Scientist: The target is a DUF4440 domain-containing protein from Gammaproteobacteria, and the binder is a 92-residue minibinder. How does the starting design sit on it?
Target sequence: MHSYNTRQNPDVVTRLLHPSFREVGRSGNRFDYEETLASLKGEANSAGLIHSQDYECIELEPYTQLLLYKSAWVDESCVISTFTQCSSIWVFTGQSWQMQYHQGTPCASFEFVSAVVG
Starting design: MSEEEEETLFERVRRQRRAVLRRLIQQMRERIEEGGGEGEPGEDFVKQMYAIFDITHLLDYLQMMRARDDAGDADDEEAAEEARRRRRRRRQ

The two are predicted to dock like this:
């Protein structure tokens, strides 16, 4: 049970998103819980990988965390694109953590940090 | 060594993901313990953080694909948006 495949387990996604989930995408458009789930179900596979770095976890309240980080797309040819400043709000509901908000804002390119923890 | 040059960007990204996940788990565990609430079991919390990390990247992927469609093809973007609006109207 070490490999988690969230794409093939839509029930996991439905439990990790708060029912009042909202997101604002890189286009500036808003999507709600059902729109986001529908988009995830219809999304085709892609041969790239998401890179992320510079995580900050800010406690807004004892059971509410604001997560900040940067992300970028890495394609099969190792070309880096689609630089994004990201934020999400995670809420503990008494049984589990759920994402209640996610936002991605286009940003200037940044250097991949080889700040390897190790 | 040339094999060090052959470490792909994918391997570096995967290493960074694990390190970041470990820091995130530690920070969120500390917040739960400081809040004094019913603590989550350590094993279940770690497992949940793995799932949280996966969904976070899945949402980032979704936003990147949407943005690519917006930049390259406005007609396809409007059709998809209109289909979403029609589904919402039916549900009301």
């Amino acid at each position: 049970m070490h490999s988690y495949n969230t794409r093939q387990n839509p029930d996991v996604v439905t439990r990790l998103l708060h029912p009042s989930f909202r997101e604002v995408g890189r286009s500036g458009n808003r999507f709600d819980y059902e729109e986001t789930l529908a988009s995830l179900k219809g999304e085709a596979n892609s041969a790239g990988l998401i890179h992320s770095q510079d995580y900050e976890c800010i406690e807004l309240e004892p059971y509410t965390q604001l997560l900040l980080y940067k992300s970028a797309w890495v394609d099969e040819s190792c070309v880096i694109s689609t630089f994004t400043q990201c934020s999400s709000i995670w809420v503990f509901t008494g049984q589990s953590w759920q994402m209640q908000y996610h936002q991605g804002t286009p940003c200037a390119s940044f250097e991949f940090v080889s700040a390897v923890v190790g | 060594m040339s094999e060090e040059e052959e470490e792909t960007l994918f391997e570096r990204v995967r290493r960074q993901r694990r390190a970041v996940l470990r820091r995130l788990i530690q920070q969120m565990r500390e917040r739960i313990e400081e809040g004094g609430g019913e603590g989550e079991p350590g094993e279940d919390f770690v497992k949940q953080m793995y799932a949280i990390f996966d969904i976070t990247h899945l949402l980032d992927y979704l936003q990147m694909m949407r943005a690519r469609d917006d930049a390259g093809d406005a007609d396809d973007e409007e059709a998809a948006e209109e289909a979403r609006r029609r589904r919402r109207r039916r549900r009301q």

Colleague: It lays two helices across the target. On helix 1, the binder's Leu9, Phe10 and Val13 cover target strand residues such as Leu49, Val74 and Cys78, while Leu24 and Met28 reach Cys57. Helix 2 carries more of the contact: Ile55 sits among the target's Val13, Leu16, Leu17 and Trp90, Tyr61 lies by Glu43 and Trp73, and Arg66 forms a salt bridge with Glu23. Poses and affinities here are all computed; no assay stands behind them. Each step changes the working design, and its substitutions are kept only if predicted affinity increases.

Scientist: Take Q16H + A79Q first. What do those positions do?

Colleague: Gln16, on helix 1, only grazes the target's His51 and Val113, and Ala79, far along helix 2, touches nothing. Predicted affinity increases, so both substitutions join the working design. His16 now packs against His51 and hydrogen-bonds to the backbone of Ser52. Gln79 still touches nothing, so the histidine is the likelier contributor, though the pair was not separated.

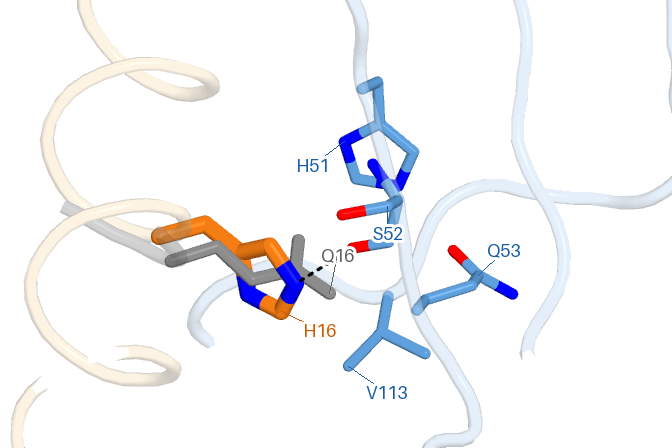
Close-up of Q16H near the target's His51, Ser52, Gln53 and Val113, with the old side chain gray, the new one orange and target residues blue. In every panel, a dashed line is a polar contact in that particular model; the discussion ignores those that don't recur across predictions.

Scientist: Next, R17Q + R31E, both on helix 1.

Colleague: Arg17 lightly touches the target's Leu49 and Ile50. Arg31 hydrogen-bonds to Gln65 and to the backbone of Cys57. With both replaced, predicted affinity decreases, and the working design stands. Gln17 gains hydrogen bonds to Ser52, but Glu31 loses both of Arg31's and merely skims Gln65. That loss, along with the reversed charge, probably outweighs the gain.

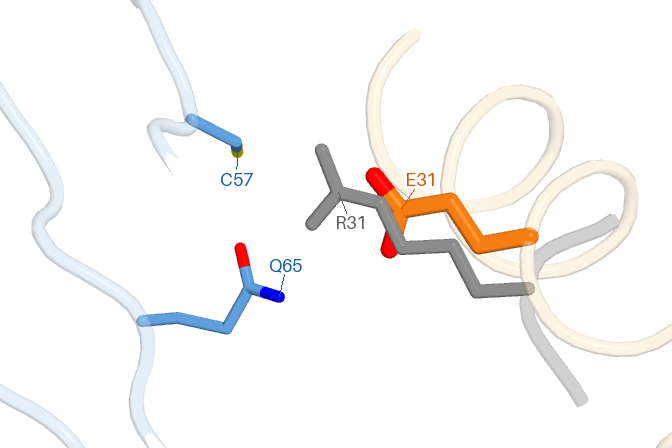
Close-up of R31E beside the target's Cys57 and Gln65.

Scientist: What about Q63M + R68K on helix 2?

Colleague: Gln63 hydrogen-bonds to the target's Glu23 and to the backbone of Gly104, and packs on Gly25. Arg68 hydrogen-bonds to Ser81 and Thr82. Predicted affinity is essentially unchanged, so neither substitution is carried forward. Met63 gives up the hydrogen bonds but packs on Gly25, Arg26, Thr84, His102 and Gly104, while Lys68 keeps only faint contact. Added packing may offset the lost polar contacts.

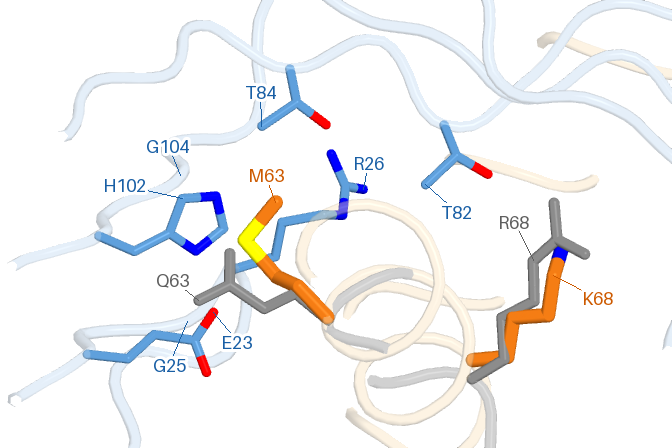
Close-up of Q63M + R68K, with the target's Glu23, Gly25, Arg26, Thr82, Thr84, His102 and Gly104.

Scientist: And V20W + K47M?

Colleague: Val20, on helix 1, packs on the target's Tyr55; Lys47, on helix 2, has no steady contact. Predicted affinity decreases. Trp20 actually spreads over Gln53, Asp54, Tyr55 and Ala115, and Met47 still touches nothing. The contacts don't explain the drop; more surface covered is not automatically better.

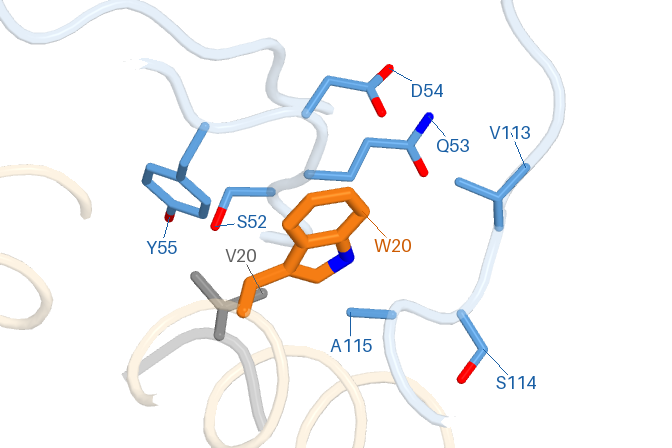
Close-up of V20W, with target residues Ser52 to Tyr55 and Val113 to Ala115.

Scientist: Now I55H + Y61R, again on helix 2.

Colleague: Ile55 fills a greasy patch formed by the target's Val13, Leu16, Leu17 and Trp90. Tyr61 packs on Glu43, Ser46, Ile50 and Trp73, and hydrogen-bonds to the backbone of Ala44 and Ser46. Predicted affinity decreases sharply, and the model no longer finds a placement it trusts, so there are no new contacts to read. Putting polar histidine into a nonpolar patch is a plausible cause, but losing the tyrosine could matter as much.

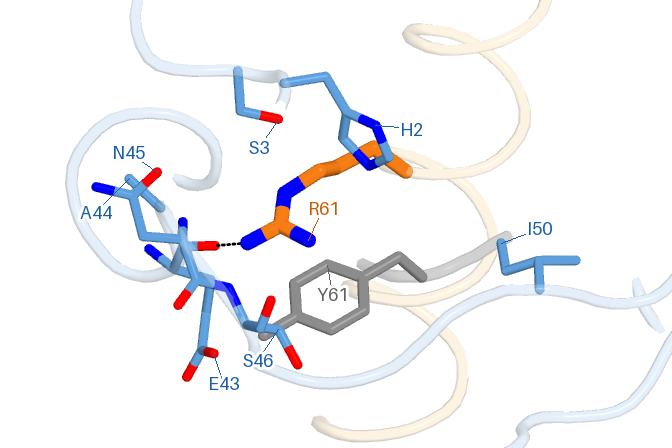
Close-up of Y61R near the target's His2, Ser3, Glu43, Ala44, Asn45, Ser46 and Ile50.

Scientist: D54T + T56H sits just alongside. What happens there?

Colleague: Asp54 lightly brushes the target's Tyr4 and Thr6, and Thr56 packs on Tyr69. Predicted affinity falls a long way, and again no reliable pose emerges. Histidine is bulkier than threonine, so crowding near Tyr69 is one possible reason; the loss of Asp54's charge is another.

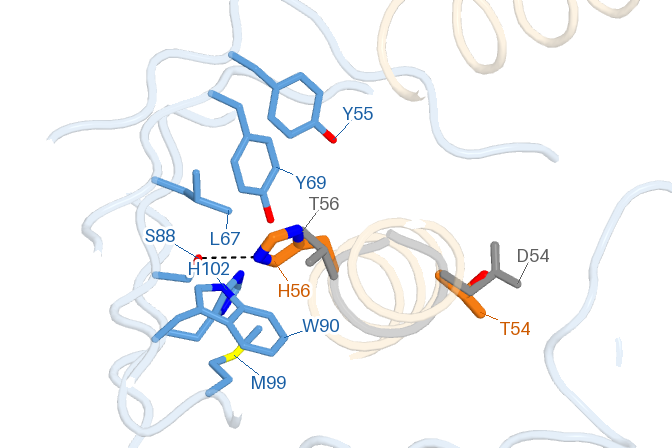
Close-up of D54T + T56H, with the target's Tyr55, Leu67, Tyr69, Ser88, Trp90, Met99 and His102.

Scientist: The same threonine changes in T8I + T56I. How does that go?

Colleague: Thr8 lies in the loop before helix 1 and makes no steady contact; Thr56 packs on Tyr69 as before. Predicted affinity decreases greatly, and the binder's placement becomes uncertain. Isoleucine, like histidine, is larger than threonine, which hints that position 56 has little spare room. Both tests had a partner substitution, so that remains a suspicion.

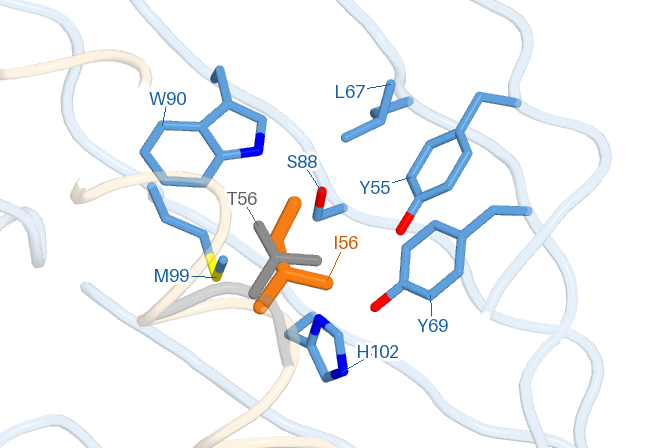
Close-up of T56I, with the target's Tyr55, Leu67, Tyr69, Ser88, Trp90, Met99 and His102.

Scientist: R31F + Q63A touches one residue on each helix.

Colleague: Arg31 supplies the hydrogen bonds to Gln65 and the Cys57 backbone, and Gln63 those to Glu23 and the Gly104 backbone. There is a large decrease in predicted affinity, with no dependable pose. Neither phenylalanine nor alanine has a side chain that can hydrogen-bond, so polar anchors at both sites are probably lost together.

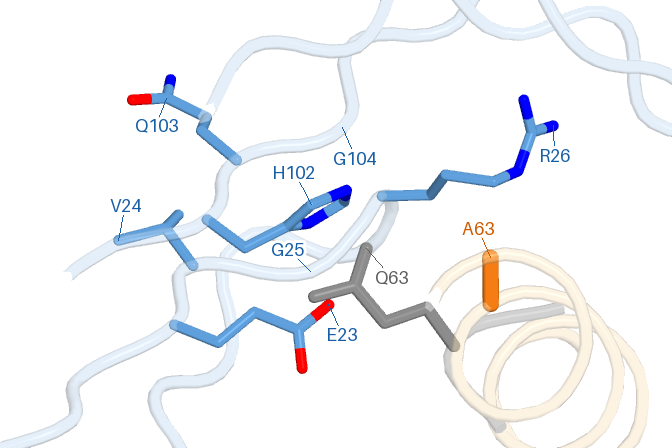
Close-up of Q63A near target residues Glu23 to Arg26 and His102 to Gly104.

Scientist: Then Q63H + R87L, where histidine can still hydrogen-bond.

Colleague: Gln63 has the same contacts as before, and Arg87, farther down helix 2, touches nothing. Even so, predicted affinity decreases by a large margin. His63 keeps the hydrogen bond to Glu23 and packs on Glu23, Gly25, His102 and Gln103, but loses the one to the Gly104 backbone. Tyr61 also loses its contacts with Glu43 and the Ala44 backbone, whereas Arg31 gains a salt bridge with Glu59. These mixed shifts don't account for so large a fall.

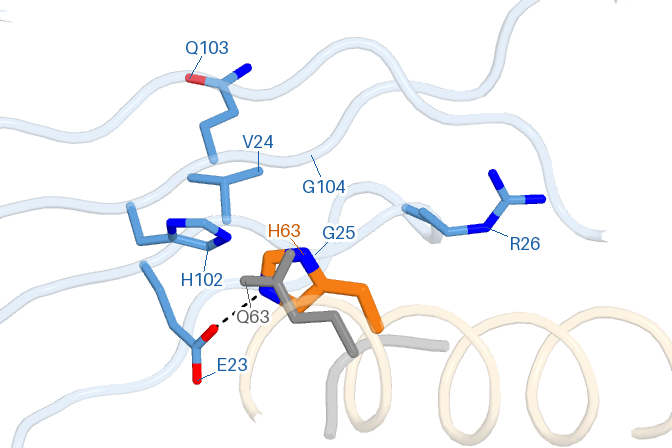
Close-up of Q63H near target residues Glu23 to Arg26 and His102 to Gly104.

Scientist: Y61T + Q63T puts threonine at two contact positions.

Colleague: Tyr61 covers Glu43, Ser46, Ile50 and Trp73, and Gln63 holds Glu23, Gly25 and the Gly104 backbone. Predicted affinity drops heavily, and the pose can't be relied on. Threonine is smaller than either residue it replaces, so it probably can't span the same contacts, but the two losses can't be told apart.

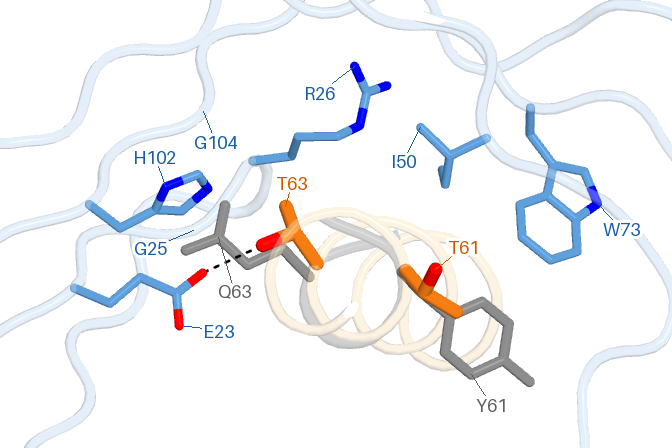
Close-up of Y61T + Q63T, with the target's Glu23, Gly25, Arg26, Ile50, Trp73, His102 and Gly104.

Scientist: Back to helix 1 with R12Y + R14L.

Colleague: Arg12 has no steady contact, and Arg14 packs on the target's Leu49. Predicted affinity decreases. Tyr12 now packs on His51, Phe112 and Ser114 and hydrogen-bonds to the Ser114 backbone, while Leu14 stays on Leu49. By contacts alone this looks like a gain, so they don't explain the result.

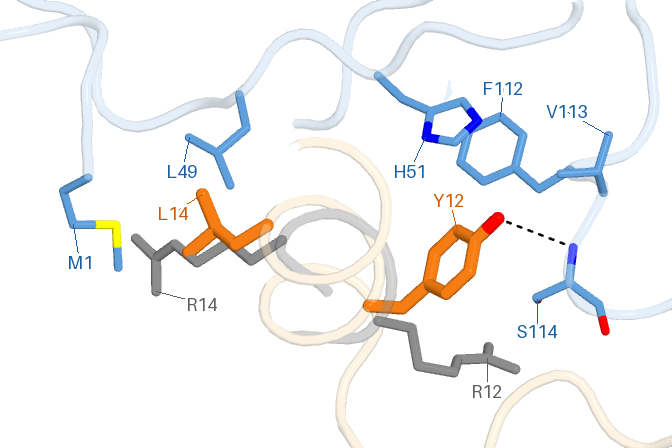
Close-up of R12Y + R14L, with the target's Met1, Leu49, His51, Phe112, Val113 and Ser114.

Scientist: How about R31Y + M64L?

Colleague: Arg31 has its usual hydrogen bonds to Gln65 and the Cys57 backbone. Met64, on helix 2, packs on Ile50, Ser71, Ala72, Trp73 and Thr82. Predicted affinity decreases. Tyr31 finds other partners, packing on Glu59 and Trp97 and hydrogen-bonding to the Tyr63 backbone, but Leu64 reaches only Trp73 and Thr82. Leucine's shorter reach may contribute, as may the loss of arginine's charge.

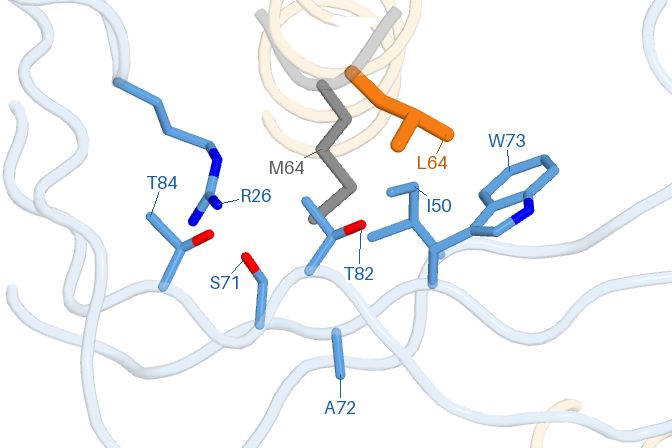
Close-up of M64L, with the target's Arg26, Ile50, Ser71, Ala72, Trp73, Thr82 and Thr84.

Scientist: L9Q + R14K returns to the start of helix 1.

Colleague: Leu9 packs on the target's Val74, Cys78, Ile80 and Phe112; Arg14 rests on Leu49. Predicted affinity decreases here too. Gln9 keeps Val74 and Cys78 but loses Ile80 and Phe112, and Lys14 still packs on Leu49. A polar side chain probably suits that nonpolar surface poorly.

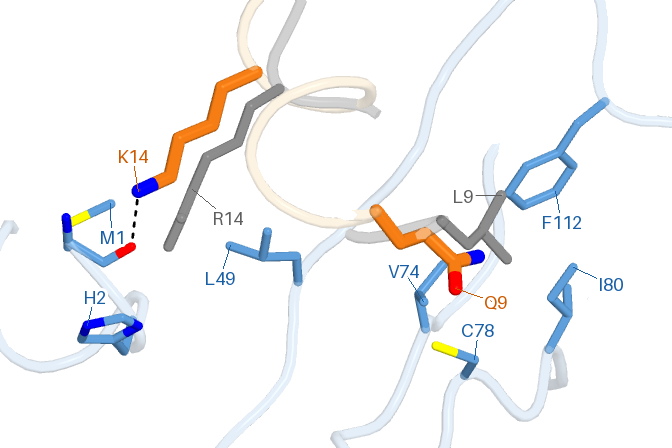
Close-up of L9Q + R14K, with the target's Met1, His2, Leu49, Val74, Cys78, Ile80 and Phe112.

Scientist: And Q63K + R68N?

Colleague: Gln63 holds Glu23 and the Gly104 backbone, and Arg68 hydrogen-bonds to Ser81 and Thr82. The predicted decrease in affinity is large, and the model has no firm placement to offer. Lysine's positive charge might be expected to suit Glu23, so charge matching alone evidently doesn't rescue the pair. The contacts can't say why.

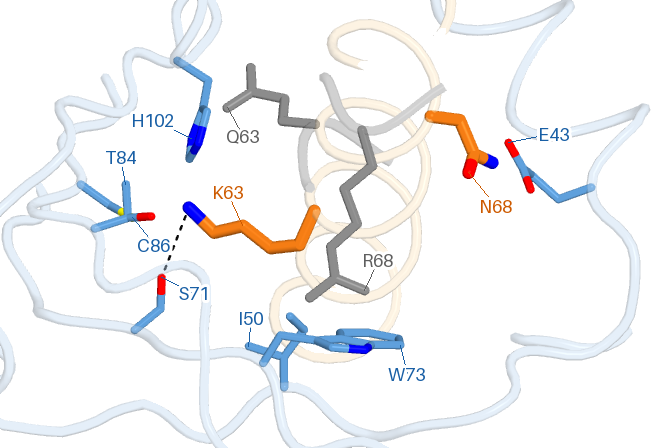
Close-up of Q63K + R68N, with the target's Glu43, Ile50, Ser71, Trp73, Thr84, Cys86 and His102.

Scientist: L9S + L62M changes a leucine on each helix.

Colleague: Leu9 has the nonpolar contacts already described, and Leu62 packs on the target's Ser39 and Leu40. Predicted affinity decreases steeply, without a trustworthy pose. Serine is small and polar, so it likely leaves the surface around Val74 and Ile80 poorly covered, although L62M may share the blame.

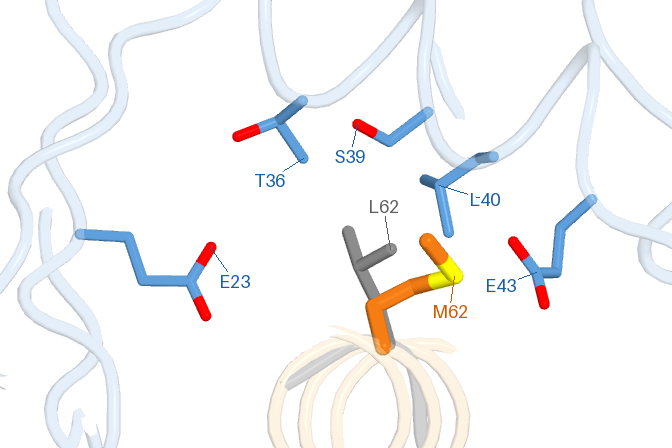
Close-up of L62M, with the target's Glu23, Thr36, Ser39, Leu40 and Glu43.

Scientist: F10Y + M65Q adds polarity to each helix.

Colleague: Phe10 packs on Gly48, Leu49, Val74, Asp75 and Glu76, while Met65 packs on Glu43 and Trp73. Predicted affinity decreases. Tyr10 gains hydrogen bonds to the backbone of Asp75 and Glu76 but loses Val74, and Gln65 loses steady contact altogether. Giving up Met65's nonpolar packing may cost more than the new hydrogen bonds return.

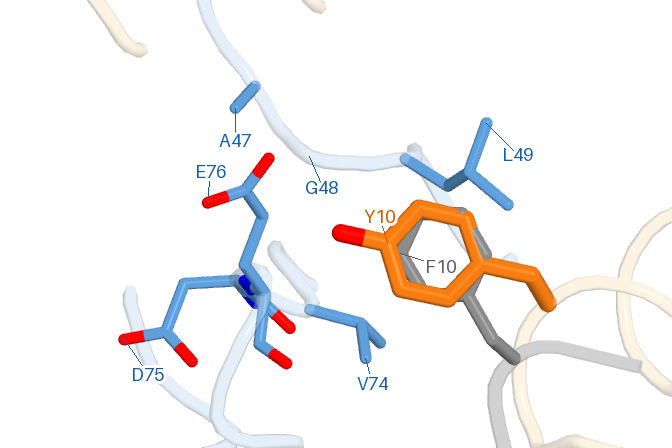
Close-up of F10Y, with the target's Ala47, Gly48, Leu49, Val74, Asp75 and Glu76.

Scientist: What does R14H + I52F do?

Colleague: Arg14 packs on Leu49, and Ile52, on helix 2, packs on Trp90. Predicted affinity decreases strongly, and the pose is lost. Phenylalanine is bulkier than isoleucine and may not fit beside Trp90, but R14H could also contribute.

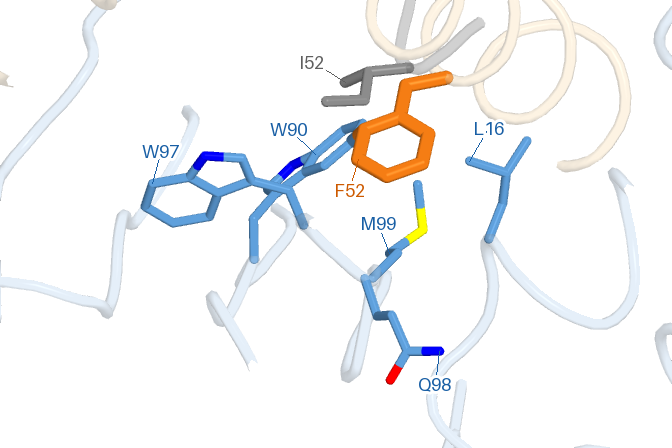
Close-up of I52F, with the target's Leu16, Trp90, Trp97, Gln98 and Met99.

Scientist: Now L58R + R90V, both on helix 2.

Colleague: Leu58 packs on the target's Arg7 and Leu40; Arg90, near the binder's end, touches nothing. Predicted affinity increases, and the working design takes on both. Arg58 still packs on Arg7 and Leu40, and adds a salt bridge with Glu43 plus hydrogen bonds to Thr6 and the Leu40 backbone. Those polar contacts probably outweigh the like charge of nearby Arg7. Val90 remains out of contact.

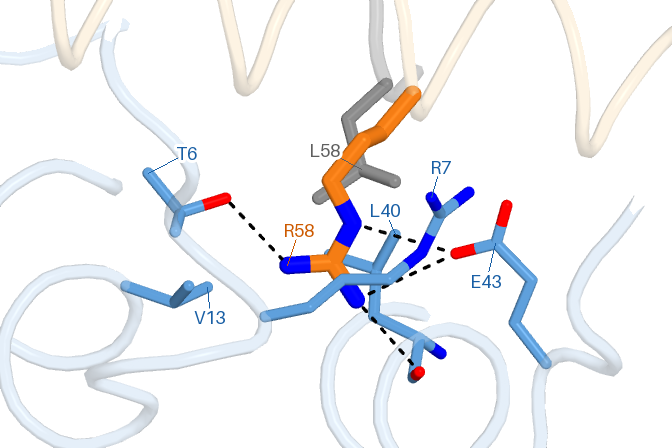
Close-up of L58R, with the target's Thr6, Arg7, Val13, Leu40 and Glu43.

Scientist: And E81V + R91E, toward the end of helix 2?

Colleague: Neither Glu81 nor Arg91 touches the target. Predicted affinity increases, and both substitutions are kept. Val81 and Glu91 make no contact either. Elsewhere Met28 gains Gln65 and Trp97, while Gln48 loses its hydrogen bond to the Trp97 backbone. Nothing in these contacts clearly explains the improvement.

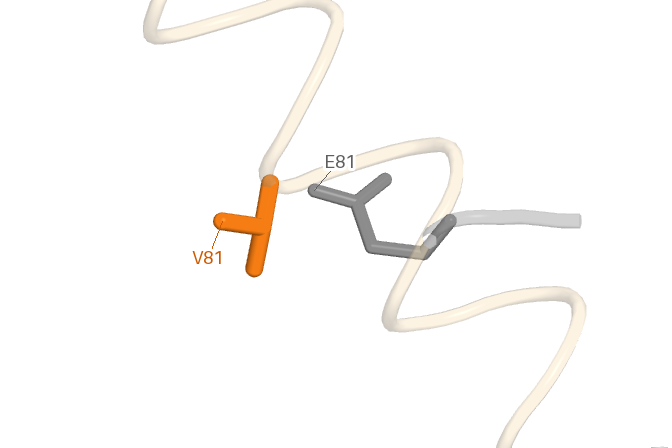
Close-up of E81V, with the old binder laid onto the new pose and no target residue close enough to be drawn.

Scientist: Which design ends up best overall?

Colleague: The one carrying Q16H, A79Q, L58R, R90V, E81V and R91E. Its predicted affinity is far higher than the starting design's, and its modelled interface is confident.
Final design: MSEEEEETLFERVRRHRRAVLRRLIQQMRERIEEGGGEGEPGEDFVKQMYAIFDITHRLDYLQMMRARDDAGDADDEEQAVEARRRRRRVEQ

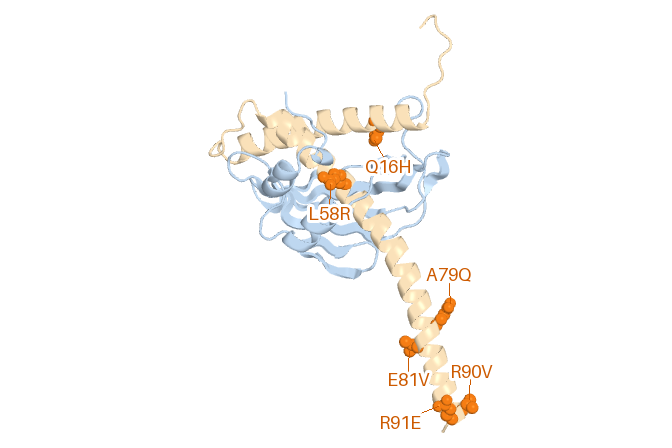
The whole final complex, target pale blue and binder pale orange, with the side chains that differ from the start shown as orange spheres.

Scientist: So what does this target want from a binder?

Colleague: The predictions favor a nonpolar core with polar anchors around it. At position 9, leucine suits the surface of Val74, Cys78 and Ile80; both polar replacements lose. Ile52 and Ile55 sit by Trp90 and Leu16, and the single change tried at each does badly. Thr56 seems best left small, and Tyr61 best left a large aromatic.

Among the anchors, Arg31 outperforms glutamate, phenylalanine and tyrosine. Gln63 is matched only by methionine; alanine, histidine, threonine and lysine all fall far behind. Arginine at 58, close to Glu43, and histidine at 16, close to His51 and Ser52, are the favored additions. Arg66, paired with Glu23, was never varied.

What to avoid is polarity at position 9, extra bulk at 56, and treating more contacts as proof of tighter binding: V20W and R12Y both gain contacts in steps that lose predicted affinity. Substitutions far from the target can also accompany a gain, as at 81 and 91. Since every step changed two residues at once, these remain leanings for single positions, not proofs.